The surface this antibody covers is a patchwork on the YdbS-like PH domain-containing protein from Paenibacillus. An exposed segment near the target's start runs into a strand, with neighboring strands on one side and a helix from near the chain's end on the other. Nonpolar side chains lie among acidic and basic ones, so a binder has to satisfy both. The heavy-chain mainly meets the early segment and the helix, the light-chain mainly the strands.

Nothing here comes from the laboratory: the structures are computed, and each verdict rests on how a structure prediction model rates the interface. Each candidate alters the incumbent, the best design so far, and replaces it only if rated better. Residues are numbered sequentially along each chain.

Target sequence: MSNSEELVLWEGKPAGISDRLKEKAKLGILNNTTYKITTQRIIIESGLIGKNIEEVELLRVRDLSVKQSLKDKLIGVGSVTVFSDDISNSSVIFEDIQDAHKVKDIIRKAVREEKSAHNISYRENL
Starting heavy-chain and light-chain sequences: VH: EVQLQESGPGLVQPSQSLSITCTVSGFSLGTYRVHWVRQSPGKGLEWLGVILGGRFSFYNAAFISRLSISKDNSKSQVFFKMNSLQTNDTAIYFCVRFTTGSPDEQYWGQGTLVTVSA VL: DVLMTQTPLSLPVSLGDQASISCRSSQTDRHSSIPRNLEWYLQKPGQSPKLLIYKVSERFSGVPDRFSGSGSGTDFTLKISRVEAADLGVYYCFQRFHPPPTFGGGTKLEIK

Predicted starting complex, target first:
Amino acid sequence: MSNSEELVLWEGKPAGISDRLKEKAKLGILNNTTYKITTQRIIIESGLIGKNIEEVELLRVRDLSVKQSLKDKLIGVGSVTVFSDDISNSSVIFEDIQDAHKVKDIIRKAVREEKSAHNISYRENL
Amino acid sequence: EVQLQESGPGLVQPSQSLSITCTVSGFSLGTYRVHWVRQSPGKGLEWLGVILGGRFSFYNAAFISRLSISKDNSKSQVFFKMNSLQTNDTAIYFCVRFTTGSPDEQYWGQGTLVTVSA
Amino acid sequence: DVLMTQTPLSLPVSLGDQASISCRSSQTDRHSSIPRNLEWYLQKPGQSPKLLIYKVSERFSGVPDRFSGSGSGTDFTLKISRVEAADLGVYYCFQRFHPPPTFGGGTKLEIK
Repeated sequence: MSNSEELVLWEGKPAGISDRLKEKAKLGILNNTTYKITTQRIIIESGLIGKNIEEVELLRVRDLSVKQSLKDKLIGVGSVTVFSDDISNSSVIFEDIQDAHKVKDIIRKAVREEKSAHNISYRENL
Repeated sequence: EVQLQESGPGLVQPSQSLSITCTVSGFSLGTYRVHWVRQSPGKGLEWLGVILGGRFSFYNAAFISRLSISKDNSKSQVFFKMNSLQTNDTAIYFCVRFTTGSPDEQYWGQGTLVTVSA
Repeated sequence: DVLMTQTPLSLPVSLGDQASISCRSSQTDRHSSIPRNLEWYLQKPGQSPKLLIYKVSERFSGVPDRFSGSGSGTDFTLKISRVEAADLGVYYCFQRFHPPPTFGGGTKLEIK
């Protein structure tokens, strides 16, 4: 019951002024991207109208990494890559987010919570 | 029957720490989340944080530097600790089991008044 | 943080009146993949808040059908079709679609 309630744990947007963000801004209409971490999944919402949504279930997360270029370090941003065993979304990237190591830690804790809850349920059913 | 009950100190001096214990009955802390909410004249109702069924807690960013939520499943107790209290931390503090929707009920503790005064 | 602005701060009524309470969020969730978790609570003196409406418009168990919630984008409304004495108190909206969850400042429904 309580573990089935989806709680949004963190939300953010690309914050850095990288060459990638400058090129997107020059193309006209801004590409609004929002990142979310919940108790069940990782969500990337992008686009202005007719949003695109990419999701990775926490139970399918295999690994996490943080990458920071030298330029990224100067402005305090980084990218978090989430690796999963989902064929359609084998990896997703939170690009140019502030405090990337803290965000990675939030994902790690959320993944461990979700996997632990399912491990307990699986054992009781056996 | 499901119950939550807060037990706290009542009066705290500025700069000191606050400890509140939420004792639950009628449900397992390993299954259900417990949230903390306070109510003050200056800021109204504020969500402070949550401890999940496993062991990890997540906090309102405004409080994360001074707030710790932990629990002991065997004692059916959730522990709320907040450091460096100031007078504007005077509030009624609640522990809450939020519903996921009908027919699942929502349960609030009665609240415990904490007054921060020199 | 998402600011939830409630209007009015005080709403004096006569019993039997229709009442309307507004809640406006500083951010929209209409393009989010997460279901909207906009809730309405009533708090009577000396009591903890009680849930009335969840998911914008769903009445919680035991809540009379004279209560209705609606809204989209940033604007949300609670309506009470015929106010009864039991409805008096302070109403709060509560959003759970942007962390941290945040409450509105409250609207006191009181007798003229």

Candidate 1: heavy-chain 58 and light-chain 27

Problem: The changes are heavy-chain Phe58Asn + light-chain Gln27Arg. Phe58, in the second heavy-chain loop, rests against target Leu9 and Lys109. Gln27, in the first light-chain loop, only grazes target Glu11. Does a polar side chain serve at 58?

Solution: The candidate is strongly disfavored by the calculation, and the incumbent stays. The model finds no reliable placement, so no new contacts can be read. Asn58 probably offers too little nonpolar surface beside Leu9, though the effect of Arg27 is not separated.

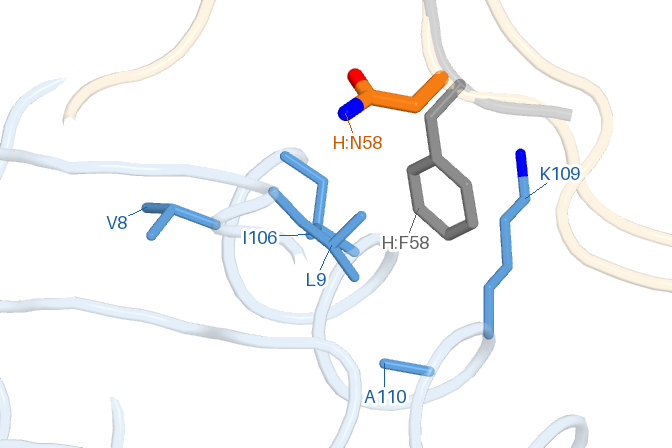
Heavy-chain Phe58Asn laid onto the earlier pose, near target Leu9, Ile106 and Lys109; old side chain gray, new one orange, target residues blue. Dashes in these pictures mark polar contacts in a single prediction; only those that persist from model to model count as bonds in the text.

Candidate 2: heavy-chain 53 and light-chain 96 and 97

Problem: Three changes come together: heavy-chain Gly53Ser + light-chain Arg96Val + light-chain Phe97Leu. Gly53 lightly meets target Glu113. In the third light-chain loop, Arg96 forms a salt bridge with target Glu5, while Phe97 brushes Val8, Glu11 and Lys36. Can the interface afford to give up that salt bridge?

Solution: A predicted gain, and this candidate becomes the incumbent. Ser53 still touches Glu113 lightly, Val96 grazes Val8, and the backbone of Leu97 hydrogen-bonds to Lys36. That new bond may help offset the lost charge pair, but the three effects cannot be told apart.

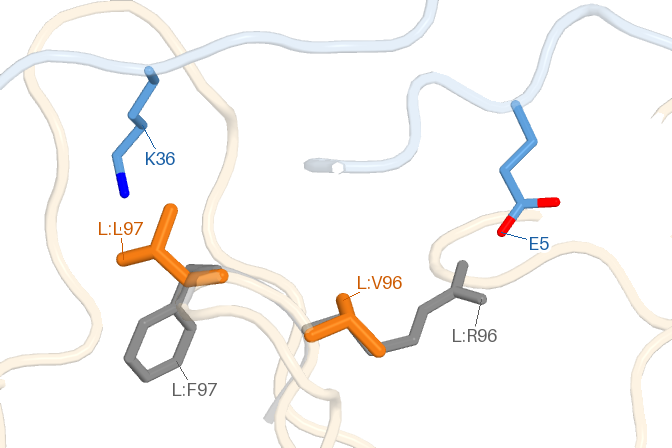
Light-chain Phe97Leu and Arg96Val, with target Glu5 and Lys36.

Candidate 3: heavy-chain 35 and 54

Problem: Now heavy-chain His35Arg + heavy-chain Gly54His. His35, in the first loop, lightly touches target Glu5 and Leu7. Gly54, in the second, hydrogen-bonds through its backbone to Glu113. Is there room for larger side chains?

Solution: By the model, this candidate is far less likely to bind, so the incumbent remains. No dependable pose emerges to show new contacts. Crowding is a plausible cause, since both replacements are bulkier, but either change could be responsible.

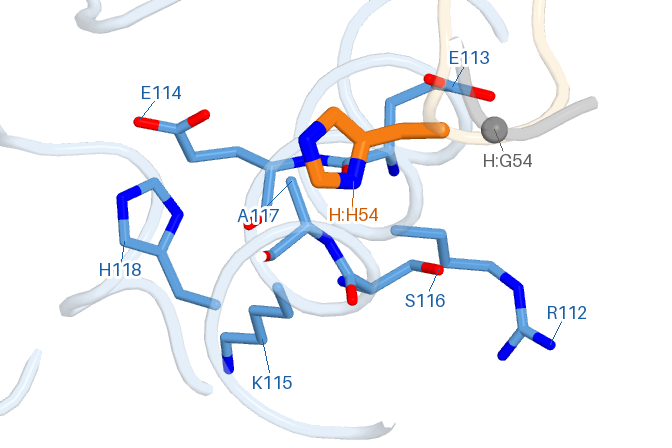
Heavy-chain Gly54His laid onto the earlier pose, near target Arg112, Glu113 and Ala117.

Candidate 4: heavy-chain 33 and 100

Problem: Consider heavy-chain Arg33His + heavy-chain Thr100Ser. Arg33 pairs its charge with target Glu5, hydrogen-bonds to that residue's backbone and lies against Thr39. Thr100, in the third loop, touches Glu5 lightly. What follows when both side chains shrink?

Solution: Predicted affinity increases, and the candidate is the new incumbent. His33 hydrogen-bonds to Asn3 and to the backbone of Glu5, and Ser100 hydrogen-bonds to Ser4. Heavy-chain His35 and Val50 now rest against Leu7. Smaller polar groups may suit this polar segment better, although the pair is tested only jointly.

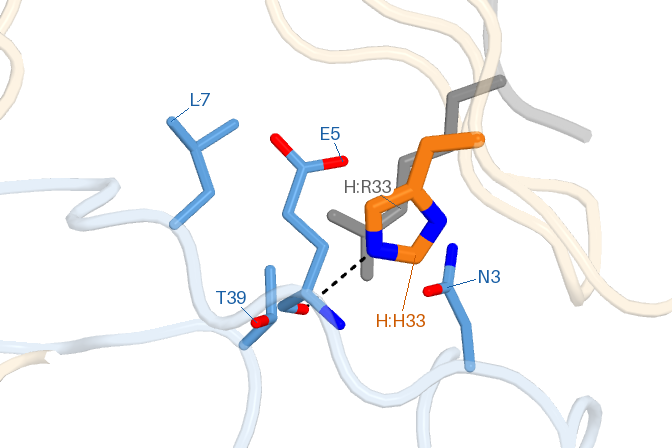
Heavy-chain Arg33His, with target Asn3, Glu5, Leu7 and Thr39.

Candidate 5: heavy-chain 32 and 58

Problem: The changes are heavy-chain Tyr32His + heavy-chain Phe58Leu. Tyr32 makes slight contact with target Asn3, and Phe58 still covers Leu9 and Lys109. Leucine is nonpolar, like phenylalanine. Is that enough?

Solution: The calculation shows a large predicted loss, and the incumbent is kept. Again the model settles on no trustworthy arrangement. Leucine lacks the broad aromatic face of phenylalanine, which may matter here, but His32 could share the blame.

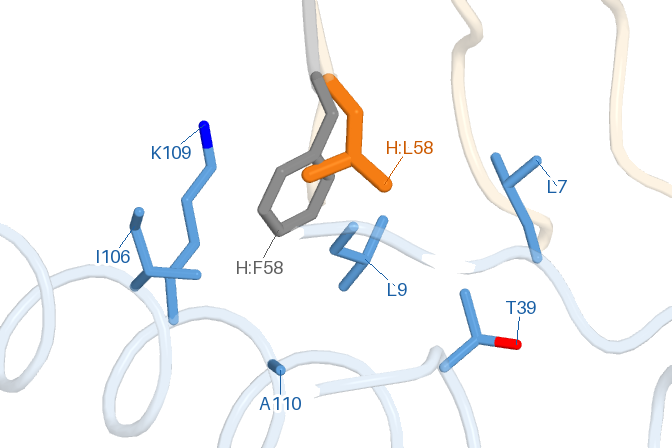
Heavy-chain Phe58Leu laid onto the earlier pose, near target Leu9, Ile106 and Lys109.

Candidate 6: heavy-chain 55 and light-chain 96

Problem: Here heavy-chain Arg55Lys + light-chain Val96Lys are tried. Arg55 hydrogen-bonds to target Glu113 through its backbone, yet holds its positive charge near Arg112. Val96 grazes Leu7 and Val8. How does the model treat two lysines?

Solution: This candidate is favored by the calculation and becomes the incumbent. Lys55 keeps both the backbone bond and the awkward proximity to Arg112; Lys96 only skims Glu5 and Val8. Elsewhere, light-chain Ser33 gains contacts with Glu45 and Ile53, while light-chain Arg36 loses a salt bridge with Glu5. The contacts at the changed positions do not really explain the gain.

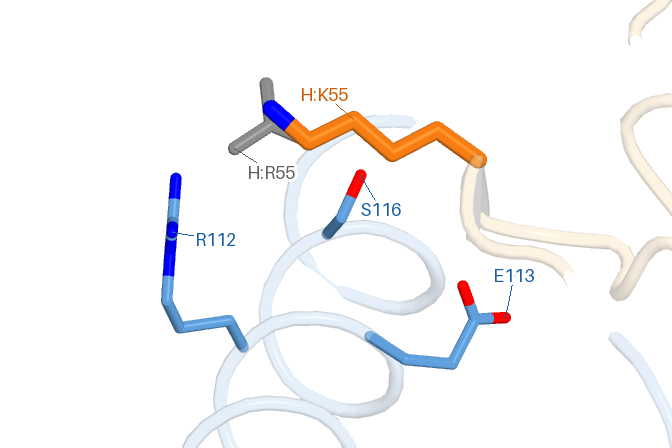
Heavy-chain Arg55Lys, with target Arg112, Glu113 and Ser116.

Candidate 7: heavy-chain 53 and 57

Problem: Take heavy-chain Ser53Gly + heavy-chain Ser57Phe. Ser53 has light contact with target Asn3, Glu113, Ala117 and Ile120. Ser57 hydrogen-bonds to Lys109 through its backbone. Would an extra aromatic ring beside Phe58 help?

Solution: Binding is much less likely, by the model, and the incumbent stands. No reliable pose is available. Because glycine was already present at 53 in the starting design, the bulk of Phe57 is the likelier difficulty, though this is not isolated.

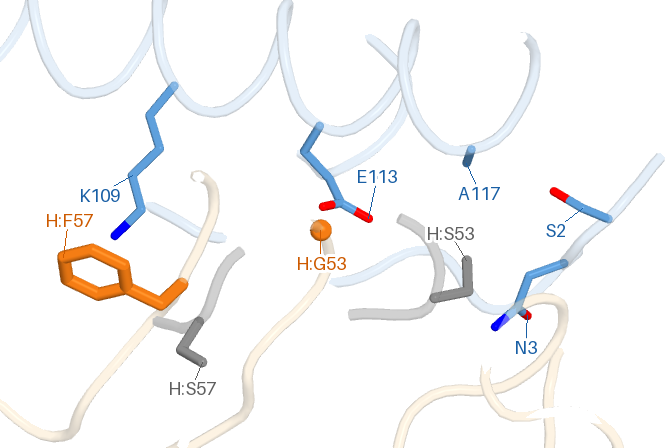
Heavy-chain Ser53Gly and Ser57Phe laid onto the earlier pose, near target Asn3, Lys109 and Glu113.

Candidate 8: light-chain 32 and 33

Problem: Both changes fall in the first light-chain loop: light-chain Ser32Ile + light-chain Ser33Ile. Each serine hydrogen-bonds to target Glu45 through its backbone, and Ser33 also lies against Ile53. Should this edge be greasier?

Solution: The prediction is essentially level, so the incumbent is retained. Ile32 covers Lys51 and Ile53, and Ile33 covers Ile43 and Ile53, but the bonds to Glu45 disappear. Added nonpolar contact may roughly balance the lost hydrogen bonds.

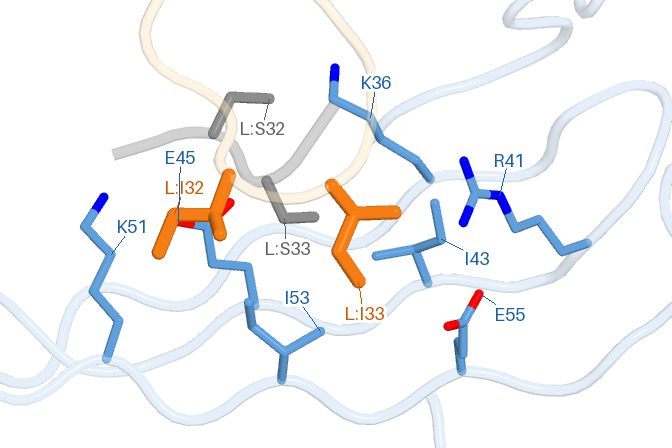
Light-chain Ser33Ile and Ser32Ile, with target Ile43, Glu45, Lys51 and Ile53.

Candidate 9: heavy-chain 50 and light-chain 34

Problem: The pair is heavy-chain Val50Arg + light-chain Ile34Val. Val50 sits against target Leu7, while Ile34 sits against Lys36 and Ile43. Can a long, charged side chain replace the small nonpolar one at 50?

Solution: Predicted affinity decreases sharply, leaving the incumbent in place. The new contacts cannot be trusted enough to describe. Arg50 is probably too large for its place beside Leu7; the milder trim at 34 is not tested alone.

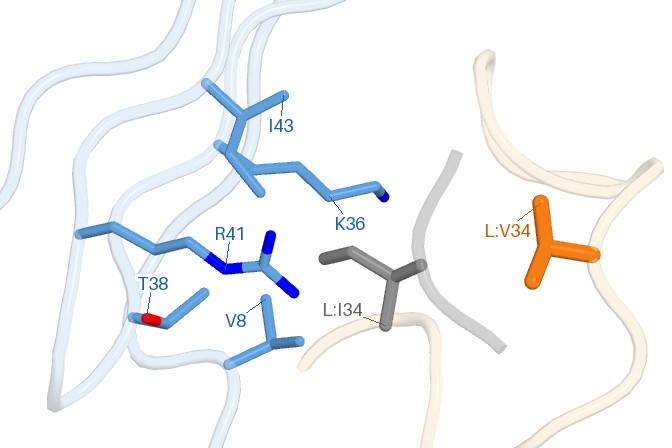
Light-chain Ile34Val laid onto the earlier pose, near target Val8, Lys36 and Ile43.

Candidate 10: heavy-chain 35 and 58

Problem: This time heavy-chain His35Tyr + heavy-chain Phe58Asp. His35 hydrogen-bonds to target Glu5 and touches Leu7; Phe58 covers Leu9 and Lys109. Could an acid at 58 profit from the nearby lysine?

Solution: Strongly disfavored, the calculation says, and the incumbent is unchanged. No dependable pose shows Asp58 meeting Lys109. Any attraction of charge apparently fails to repay the loss of the nonpolar ring, with Tyr35 a possible contributor.

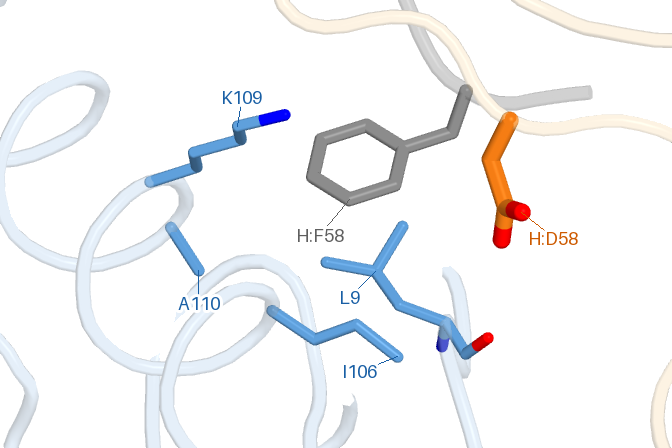
Heavy-chain Phe58Asp, with target Leu9, Ile106, Lys109 and Ala110.

Candidate 11: heavy-chain 58 and light-chain 98 and 99

Problem: The changes are heavy-chain Phe58Tyr + light-chain His98Tyr + light-chain Pro99Ile. Phe58 has its usual partners, Leu9 and Lys109. His98 hydrogen-bonds to target Glu11, and Pro99 lies across Val8, Leu9, Trp10 and Glu11. Do closer relatives fare better?

Solution: A plain predicted loss; the incumbent holds. Tyr58 keeps both partners, and Tyr98 keeps its bond to Glu11 and adds Val8. Ile99, however, no longer meets Trp10 or Glu11, and heavy-chain His33 and His35 lose contact with Leu7. Those losses may outweigh the gains, but no single change can be blamed.

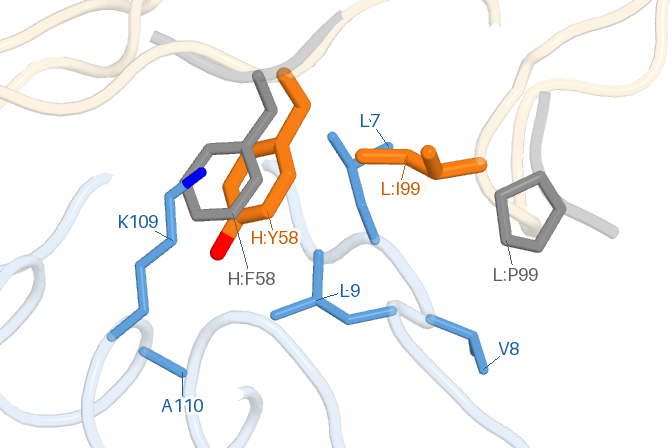
Light-chain Pro99Ile and heavy-chain Phe58Tyr, with the old binder laid onto the new pose, near target Val8, Leu9 and Lys109.

Candidate 12: heavy-chain 33 and 53

Problem: Try heavy-chain His33Gln + heavy-chain Ser53Asn. His33 hydrogen-bonds to target Asn3 and the backbone of Glu5, and also touches Leu7. Ser53 has only light contacts, including Asn3 and Glu113. Will other polar side chains do?

Solution: The model predicts a large loss, and the incumbent survives. It gives no firm pose, so the cause stays open: polarity is preserved at both positions, and the contacts do not explain the result.

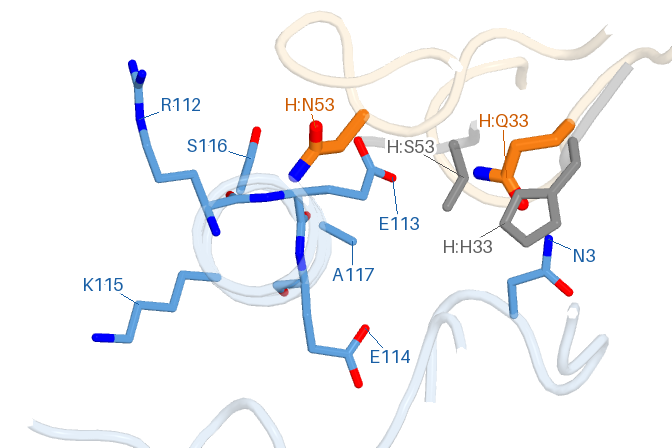
Heavy-chain His33Gln and Ser53Asn laid onto the earlier pose, near target Asn3, Glu113 and Ala117.

Candidate 13: heavy-chain 98 and light-chain 33 and 99

Problem: Three changes meet here: heavy-chain Phe98Ile + light-chain Ser33Thr + light-chain Pro99Gln. Phe98 grazes target Glu5. Ser33 bonds to Glu45 through its backbone and touches Ile53, and Pro99 spans Val8 to Glu11. Can extra hydrogen bonds improve the fit?

Solution: Far less likely to bind, by the model, so the incumbent stays. Yet Thr33 hydrogen-bonds to Arg41 and Glu55, and Gln99 to the backbone of Val8. Meanwhile heavy-chain His33 loses its bond to Glu5, and Ser100 its bond to Ser4. Those losses may contribute, but the contacts do not account for so large a drop.

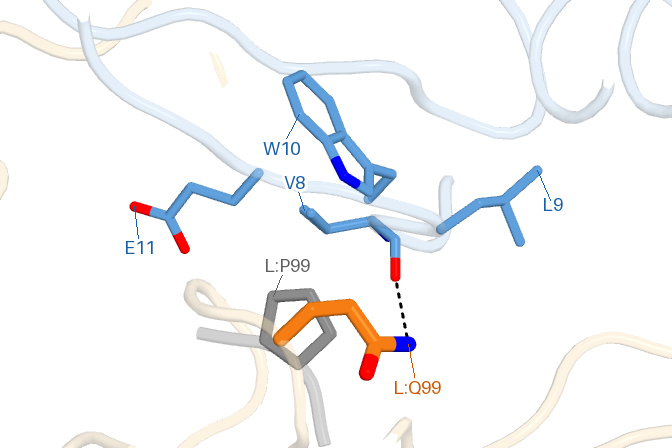
Light-chain Pro99Gln, with target Val8, Leu9, Trp10 and Glu11.

Candidate 14: heavy-chain 33 and 52

Problem: The changes are heavy-chain His33Asn + heavy-chain Leu52Met. His33 has the contacts described above; Leu52 touches target Thr39 and Glu113. Does this gentler pair alter the balance?

Solution: There is no real predicted change, and the incumbent is kept. Asn33 hydrogen-bonds to Asn3 and Glu5, while Met52 reaches Leu7 as well as Thr39 and Glu113. Compact polarity at 33 and a flexible nonpolar chain at 52 plausibly preserve what matters.

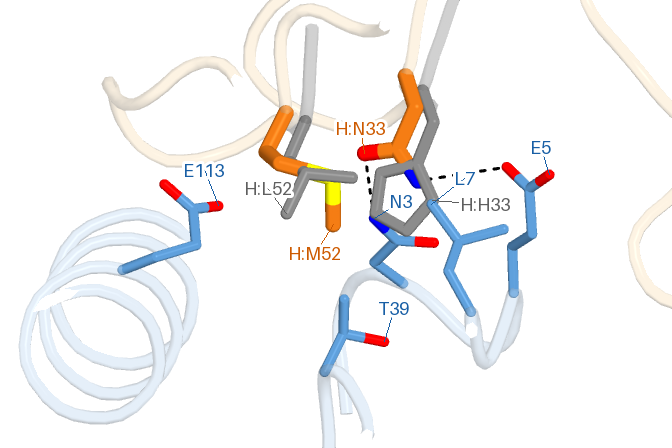
Heavy-chain His33Asn and Leu52Met, with target Asn3, Glu5, Leu7 and Glu113.

Candidate 15: heavy-chain 50 and light-chain 97

Problem: Finally, heavy-chain Val50Tyr + light-chain Leu97Trp. Val50 rests on target Leu7, and Leu97 lightly touches Val8, Glu11 and Lys36. Are large aromatic rings welcome at these places?

Solution: The calculation strongly disfavors the candidate, and the incumbent remains. No reliable pose forms. Both side chains grow considerably, so crowding is a reasonable suspicion, without showing which one matters more.

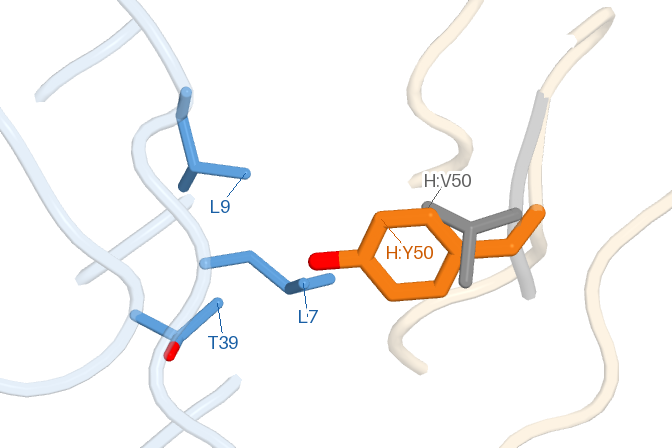
Heavy-chain Val50Tyr laid onto the earlier pose, near target Leu7, Leu9 and Thr39.

What the target wants

The overall best is candidate 6, which carries the changes of candidates 2, 4 and 6 and shows a large predicted gain over the starting design.

Final heavy-chain and light-chain sequences: VH: EVQLQESGPGLVQPSQSLSITCTVSGFSLGTYHVHWVRQSPGKGLEWLGVILSGKFSFYNAAFISRLSISKDNSKSQVFFKMNSLQTNDTAIYFCVRFTSGSPDEQYWGQGTLVTVSA VL: DVLMTQTPLSLPVSLGDQASISCRSSQTDRHSSIPRNLEWYLQKPGQSPKLLIYKVSERFSGVPDRFSGSGSGTDFTLKISRVEAADLGVYYCFQKLHPPPTFGGGTKLEIK

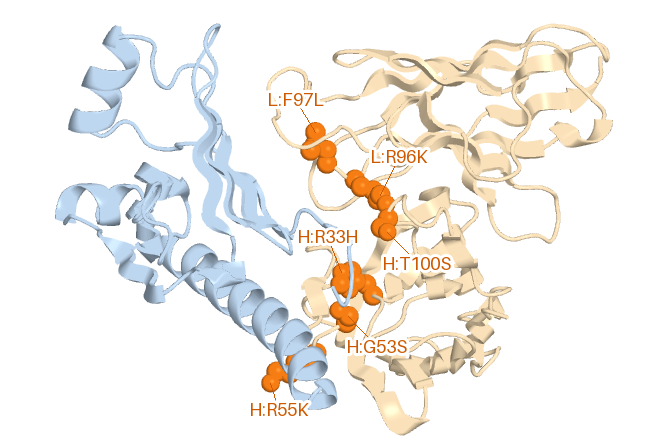
The whole final complex, target pale blue and binder pale orange, with side chains that differ from the start as orange spheres.

The predictions favor an aromatic, nonpolar side chain at heavy-chain 58, over target Leu9 and Lys109. Asparagine, leucine and aspartate there all appear in heavily disfavored candidates, and tyrosine in a less severe loss, though always alongside other changes. Beside Leu7, they favor keeping heavy-chain Val50 small and nonpolar and retaining His35; larger replacements accompany large losses.

Against Asn3 and Glu5, heavy-chain 33 suits histidine, with asparagine about as good in its pairing; glutamine's failure is confounded with Asn53. Along the helix, heavy-chain Gly54, Lys55 and Phe56 offer backbone hydrogen bonds to Glu113, and bulk at 54 or 57 is best avoided, with some doubt.

On the light-chain, His98 and Pro99 serve the stretch from Val8 to Glu11, and both replacements of Pro99 come in losing combinations. Positions 32 and 33 accept serine or isoleucine together, while position 96 tolerates varied chemistry. Extra hydrogen bonds or opposite charges alone are not a dependable guide: the predictions favor side chains that fit without disturbing their neighbors.